The target is a DUF1795 domain-containing protein from unclassified Betaproteobacteria, possibly just one domain of it. The site lies mostly across a set of strands, with neighbouring loops and a little helix, and our binder is an antibody Fv.

Here is the target: MSNAERSFFADMPGVPKHSAQKAKTGSGDDYTRDTYLVEAGEEAFVVQTAVFPASVDTSNPRGNLQAGLDNAVKNMDGKAWKSVNWTTVQGLLAADVVGARNGHAIRSFSLMDGRRIVALTYAGPPGSANSSNATRFVKSLRIAR

And here is the starting antibody: VH: DVQLQESGPSLVKPSQTLSLTCSVTGDSGDFGSLSWIRKFPGNRLEYMGYVLFDGTTYYNPSLKSRISITRDTSKNQYYLDLNSVTTEDTATYYCANTSRGYWGQGTLVTVSA VL: DIVLTQSPATLSVTPGNSVSLSCRASQSVGNNLHWYQQKSHESPRLLIKAASTLQSGIPSRFSGSGSGTDFTLSINSVETEDFGMYFCQQNLHLPETFGGGTKLEIK

A model of the two together, with the target as the first chain:
Amino acid sequence: MSNAERSFFADMPGVPKHSAQKAKTGSGDDYTRDTYLVEAGEEAFVVQTAVFPASVDTSNPRGNLQAGLDNAVKNMDGKAWKSVNWTTVQGLLAADVVGARNGHAIRSFSLMDGRRIVALTYAGPPGSANSSNATRFVKSLRIAR
Amino acid sequence: DVQLQESGPSLVKPSQTLSLTCSVTGDSGDFGSLSWIRKFPGNRLEYMGYVLFDGTTYYNPSLKSRISITRDTSKNQYYLDLNSVTTEDTATYYCANTSRGYWGQGTLVTVSA
Amino acid sequence: DIVLTQSPATLSVTPGNSVSLSCRASQSVGNNLHWYQQKSHESPRLLIKAASTLQSGIPSRFSGSGSGTDFTLSINSVETEDFGMYFCQQNLHLPETFGGGTKLEIK
């Protein structure tokens, strides 16, 4: 399974529900966020992607990714990540984080490719953040060349 | 088992905001999506939108300018706000996870002067 | 939006007989078509997921078939507890949509 987006590929365990919704930057500018969702059993698999408008400074990908993590952590138990690991994918900076939501495992893998952010988020039963399903999903991200 | 229960006022005046709460109990309430669906008199069902475990929302375009779905992580509660209601918004409102087939009991909301 | 058209609108049956309920989608939903039962004053009860997967706790007299645009819910040897509303739901395309329902009633 792959996303039909021209700039990246991610493997999902089913045909995703897709939506495109408007979002706003910190300065109030509009952009579109695309969400792809598969729910299977006690697990959920989400791909979120957007291209930031010129008003957003994307010259500091670590700062851009950190801002996304700071926003997402508001929904986590303790409002904190259990772990944050910075890595690279095809030379691009990526963040691999683990958290919990009402005790359920959350693992998210995000990167910046120019003005595009791509985030893969797995949710599953307690203790599943490093399961084969979670790992296979988050490691499936590829940037198209 | 997951249990969903809607609560809120049963009567709302036109032009006001309809506000409902979905309380989720049980093992698995937050690892997927929470949706709001309404059933009109005459049994037509309308999907209103969802919020995901990470706060991401989807709203049915027919309601996009009037609807807000939010959550409170500390209380395991989800909220529906529907602005500027008219009598055509009279319906039974459900919260649900439609992918897993869990629905609340529904709450009838009447919009009347 | 995907329109789900259910037929018949009402189906009268004598307990012990078998029935089939139809749901047709305006465009393909693959196997992402689900069947619910809803009795008066109750929440919807999921019977069949993904066109044909019988849910836990649902009697084996219920079955589902179809794919793409044409779907059928079958009830073999209807029992008195089966009377009520039945509707189909698709959740592949947003917004999710529902059929208008089939009322199953005693003949």

Numbering runs sequentially along each chain. Antibody residues are labelled heavy or light, and all others belong to the target. Every structure here is modelled, and every gain, loss or tie is calculated rather than measured. We compare each candidate with the reference, the best design so far.

We begin with heavy Gly55Ala + Tyr58Asn, in CDR-H2. The glycine grazes Asn75, and the tyrosine rests on Ser19 and Gln21. The pair is predicted to impair binding. The asparagine hydrogen-bonds to Ser19 and still meets Gln21, but the alanine has no stable contact, and heavy Thr56 loses Thr35. Perhaps the new bond cannot replace a broad ring, or the loop needs glycine's flexibility.

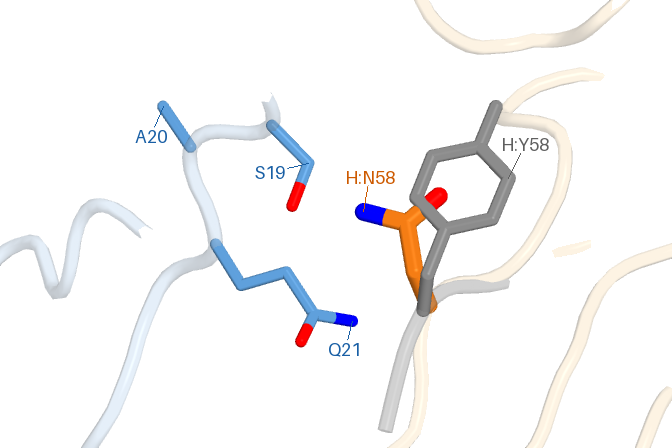
Heavy Tyr58Asn beside Ser19, Ala20 and Gln21, with the old side chain gray, the new one orange and target residues blue. Throughout, dashed lines are the polar contacts of just the one model drawn; the text goes by what most predictions agree on, which may be fewer bonds.

Next comes heavy Ser33Asn, in CDR-H1, where the serine hydrogen-bonds to Glu39 through both side chain and backbone. This candidate is expected to be a much weaker binder. It has no reliable pose, so we have no new contacts to inspect. Asparagine can also donate hydrogen bonds, but it may reach too far for this space.

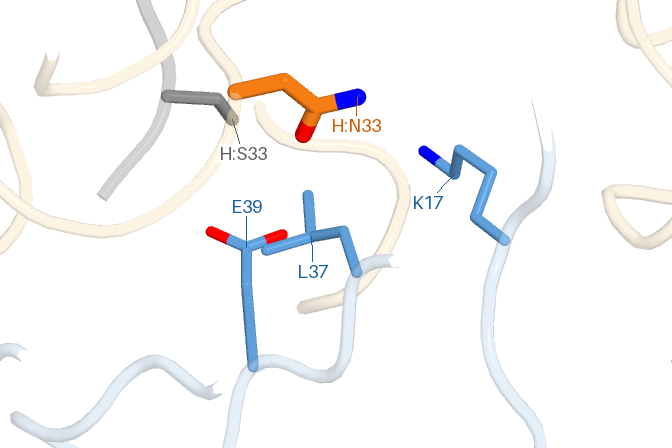
Heavy Ser33Asn with Lys17, Leu37 and Glu39.

Now take heavy Leu52His + Gly55Ala. The leucine lies against Leu37 and Val46, while the glycine skims Asn75. By the score, the result is far inferior, and its placement is uncertain. A polar ring plausibly suits that greasy patch poorly, although the alanine could share the blame.

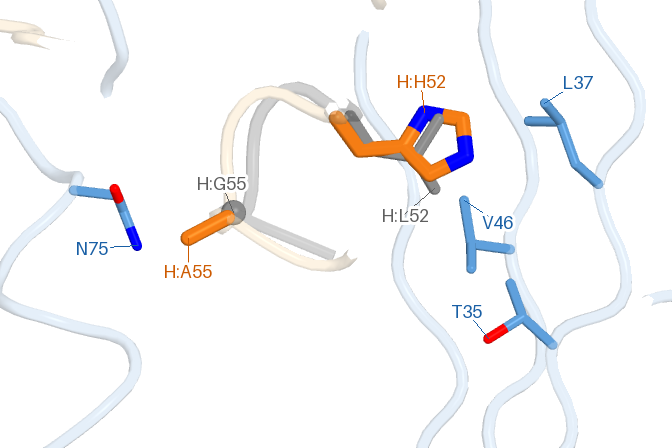
Heavy Leu52His + Gly55Ala laid onto the earlier pose, near Thr35, Leu37, Val46 and Asn75.

In heavy Gly32Glu + Asp54Ser, the glycine only brushes Glu39 and Ala44, and the aspartate has a backbone-mediated hydrogen bond with Asn75. The combination is expected to hurt badly, and no dependable pose emerges. Placing a negative charge near Glu39 could be the trouble, but we cannot separate the two mutations.

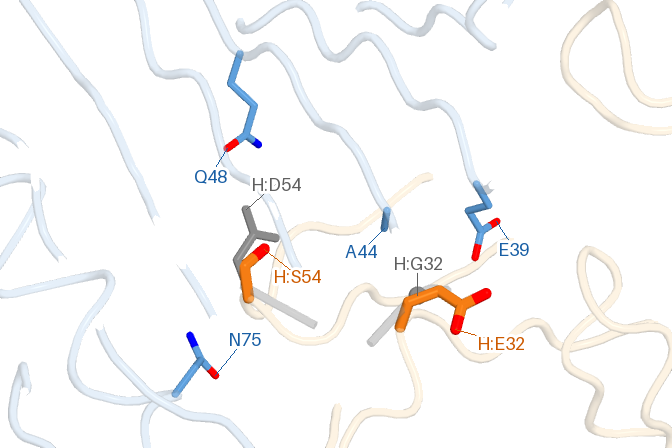
Heavy Gly32Glu + Asp54Ser superimposed on the earlier pose, with Glu39, Ala44, Gln48 and Asn75.

Heavy Phe31Leu + Ser33Tyr replaces a ring that leans on Glu42 and His104, along with the serine bonded to Glu39. This is a far poorer predicted binder, again without a trustworthy pose. Tyrosine may crowd Glu39, as we suspected for asparagine, and losing the phenylalanine may add to the cost.

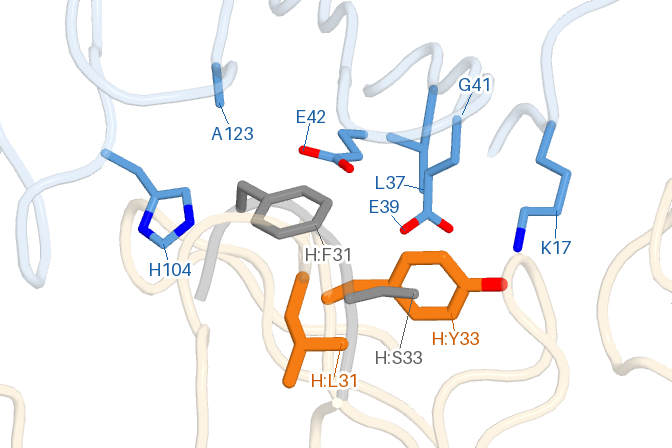
Heavy Phe31Leu + Ser33Tyr overlaid on the earlier pose, among Lys17, Leu37, Glu39, Glu42 and His104.

Consider heavy Gly32Leu alone, at the glycine that hardly reaches Glu39 and Ala44. It is predicted to improve binding greatly, and it becomes the reference. The leucine nestles against Glu43, Ala44, His104 and Ala123, and heavy Phe53 gains a backbone hydrogen bond with Arg101. Meanwhile, heavy Asp30 loses its salt bridge to Arg101, heavy Ser33 its backbone bond to Glu39, and heavy Leu52 its contact with Val46. Filling a vacant space with an uncharged, hydrophobic side chain apparently outweighs all that.

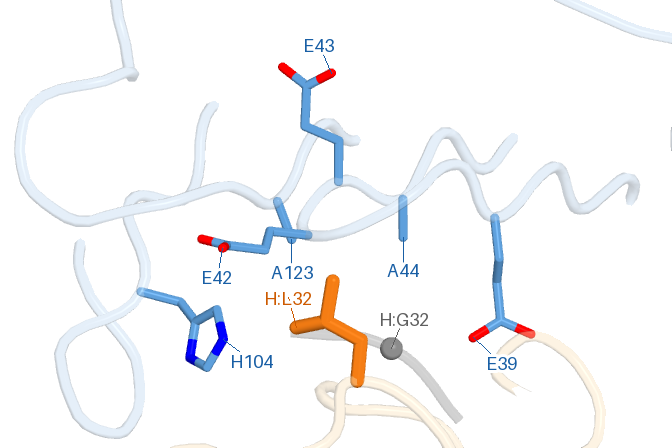
Heavy Gly32Leu among Glu39, Glu42, Glu43, Ala44, His104 and Ala123.

On that background we try heavy Leu52Phe + light Leu92Trp. The heavy leucine touches Leu37, and the light one, in CDR-L3, touches Val15. The candidate is far inferior by the score and cannot be placed with confidence. Both replacements are hydrophobic, so the bulk or shape of either ring is the likelier problem.

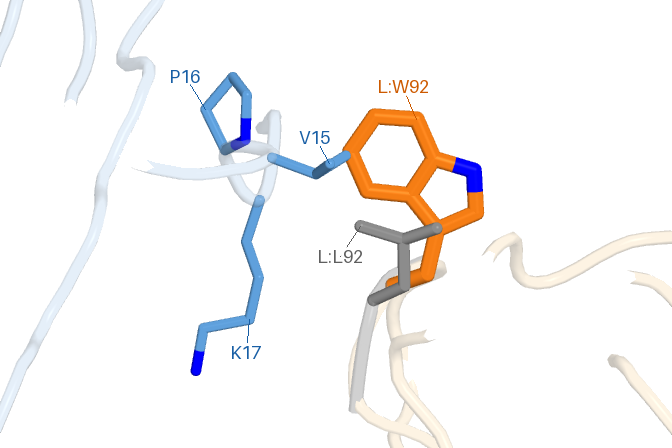
Light Leu92Trp beside Val15, Pro16 and Lys17.

We turn to heavy Ser33Val + light Gly30Arg. The serine still hydrogen-bonds to Glu39, whereas the glycine, in CDR-L1, has no lasting contact. This is expected to be a stronger binder, so both mutations enter the reference. Valine now sits against Glu39, arginine reaches Val15, and heavy Leu52 regains Val46, though heavy Phi53-side packing shifts, with heavy Phe53 leaving Ala44. Compact valine may fit where asparagine and tyrosine seemed not to, although those were tried before heavy Leu32 arrived. The gain could equally come from the arginine's added contact.

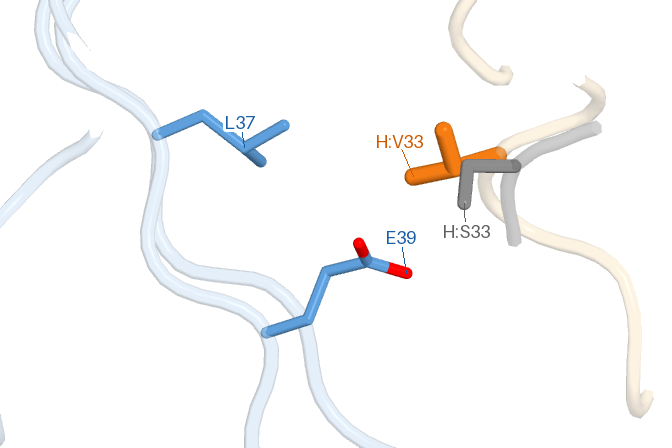
Heavy Ser33Val next to Leu37 and Glu39.

With light Asn32Glu + Glu96Leu, we change an asparagine that has no regular partner and a glutamate that forms a salt bridge with Lys17. Predicted binding is essentially unchanged, and the reference stays. The new glutamate finds no partner either, the leucine lies along Lys17, and heavy Ser99 gains a hydrogen bond to Glu39. Packing against lysine's hydrocarbon stem, together with that bond, may offset the lost charge pair.

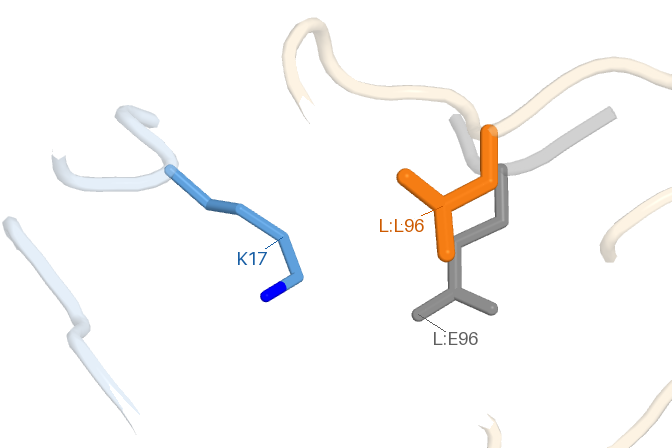
Light Glu96Leu beside Lys17.

Heavy Asp54Gly removes the side chain at the position with a backbone-mediated bond to Asn75. The mutation is expected to hurt, and we leave it behind. Glycine only grazes Asn75, and while heavy Asp30 picks up Asn102, heavy Leu32 slips off His104. A more flexible loop may hold the neighbouring contacts less well.

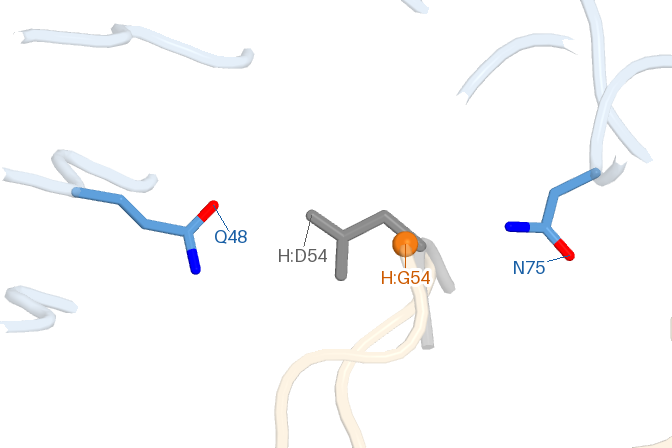
Heavy Asp54Gly with Gln48 and Asn75.

Back in CDR-H1, we have heavy Asp30Ser + Leu34Tyr. The aspartate has a backbone-mediated bond with His104 but sits near the like-charged Glu42, and the leucine makes no consistent target contact. This candidate is superior by the score and takes over as the reference. Serine just brushes Asn102 and His104, and tyrosine stays off the target. In the framework, heavy Arg71 gains a hydrogen bond to the backbone of Asn75, and heavy Thr73 gains one to Asp77. Relief of charge repulsion is a reasonable explanation, though the tyrosine might contribute indirectly.

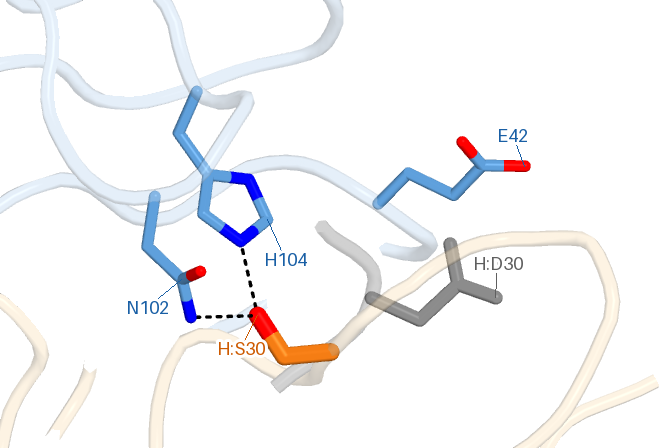
Heavy Asp30Ser near Glu42, Asn102 and His104.

Heavy Tyr59Phe takes the hydroxyl from a residue that scarcely meets Gln21. The score comes out about level, so we keep the tyrosine. Phenylalanine makes the same marginal contact, suggesting that the hydroxyl does little at this interface.

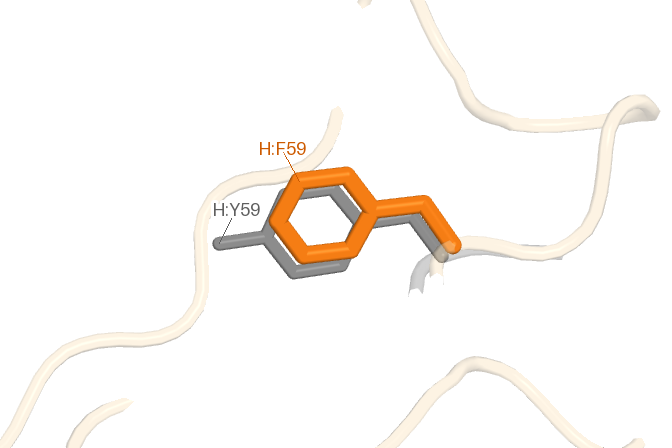
Heavy Tyr59Phe, with no target residue close enough to be drawn.

Now consider heavy Leu32Ala + Leu52Asn. The first leucine contacts Glu43, Ala44, His104 and Ala123, and the second covers Leu37 and Val46. Together these mutations are predicted to impair binding severely, and the pose becomes unreliable. Alanine probably leaves space unfilled while asparagine brings a polar group to a hydrophobic surface, but their separate costs are unknown.

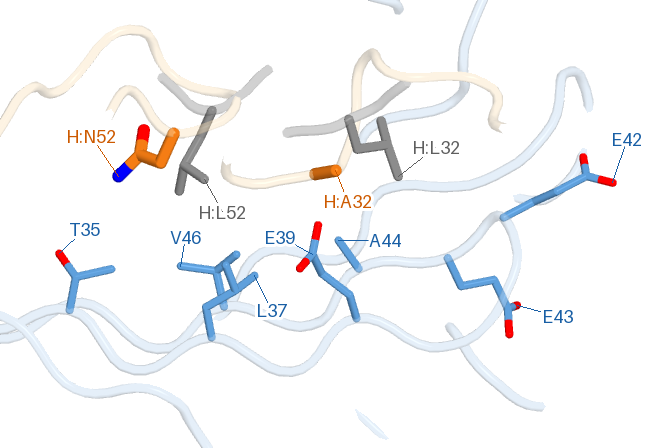
Heavy Leu32Ala + Leu52Asn with Leu37, Glu39, Glu43, Ala44 and Val46.

In heavy Tyr50Gly + light Asn91Arg, the tyrosine presses on Leu37 and the asparagine has only glancing contact with Lys17. We get a much poorer predicted binder. Glycine loses touch with the target, and arginine still only skims Lys17. Heavy Asp54 gains a bond to Gln48, heavy Thr56 meets Thr35 and heavy Tyr58 meets Leu37, but heavy Thr73 loses Asp77 and heavy Ser99 loses its packing on Glu39. The missing ring may leave a gap, and arginine near Lys17 may add repulsion.

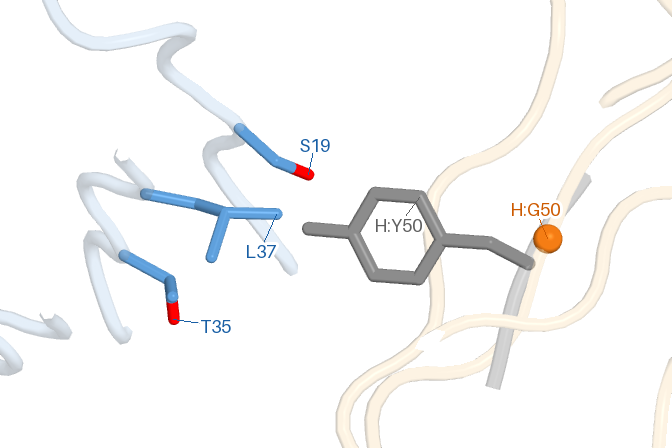
Heavy Tyr50Gly with Ser19, Thr35 and Leu37.

The best design overall therefore carries heavy Asp30Ser + Gly32Leu + Ser33Val + Leu34Tyr + light Gly30Arg. It is far superior to the start by the score, and its interface is modelled with confidence.

Its sequence is: VH: DVQLQESGPSLVKPSQTLSLTCSVTGDSGSFLVYSWIRKFPGNRLEYMGYVLFDGTTYYNPSLKSRISITRDTSKNQYYLDLNSVTTEDTATYYCANTSRGYWGQGTLVTVSA VL: DIVLTQSPATLSVTPGNSVSLSCRASQSVRNNLHWYQQKSHESPRLLIKAASTLQSGIPSRFSGSGSGTDFTLSINSVETEDFGMYFCQQNLHLPETFGGGTKLEIK

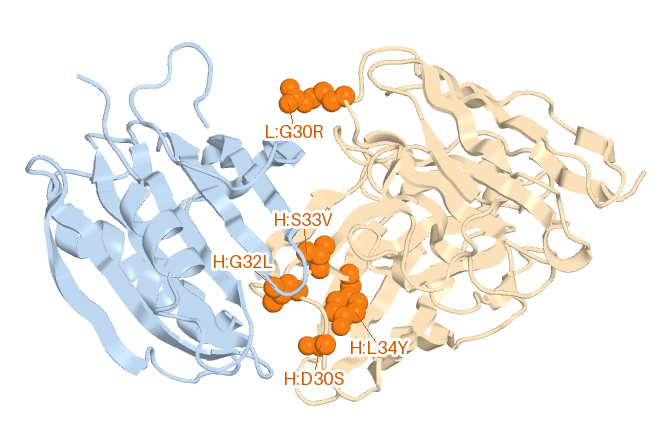
The whole final complex, with the target pale blue, the binder pale orange and side chains that differ from the start as orange spheres.

So what does this target want? The predictions favor hydrophobic side chains of the proper size across its strands. The clearest case is heavy Leu32, filling the space by Ala44, His104 and Ala123. Alongside it, heavy Tyr50 and Leu52 cover Leu37, with the leucine also reaching Val46. Heavy Phe53, never varied, spans Val46, Ile106, Thr121 and Ala123.

Around that core, the predictions favor a compact residue such as valine at heavy 33, against Glu39, and retaining heavy Asp54 and Tyr58. Heavy Thr56, Arg71, Thr73 and Asn97 supply hydrogen bonds to Gln48, Asn75, Asp77 and Glu39, respectively. Light Arg30 and Leu92 cover Val15, while light Leu94 and Glu96 engage Lys17, where packing seems able to stand in for the salt bridge.

The modelling argues against asparagine or tyrosine at heavy 33 and glycine at heavy 54. More tentatively, since the evidence comes from paired mutations, it suggests avoiding acidic residues at heavy 30 and 32, polar or aromatic replacements at heavy 52, and loss of the ring at heavy 50.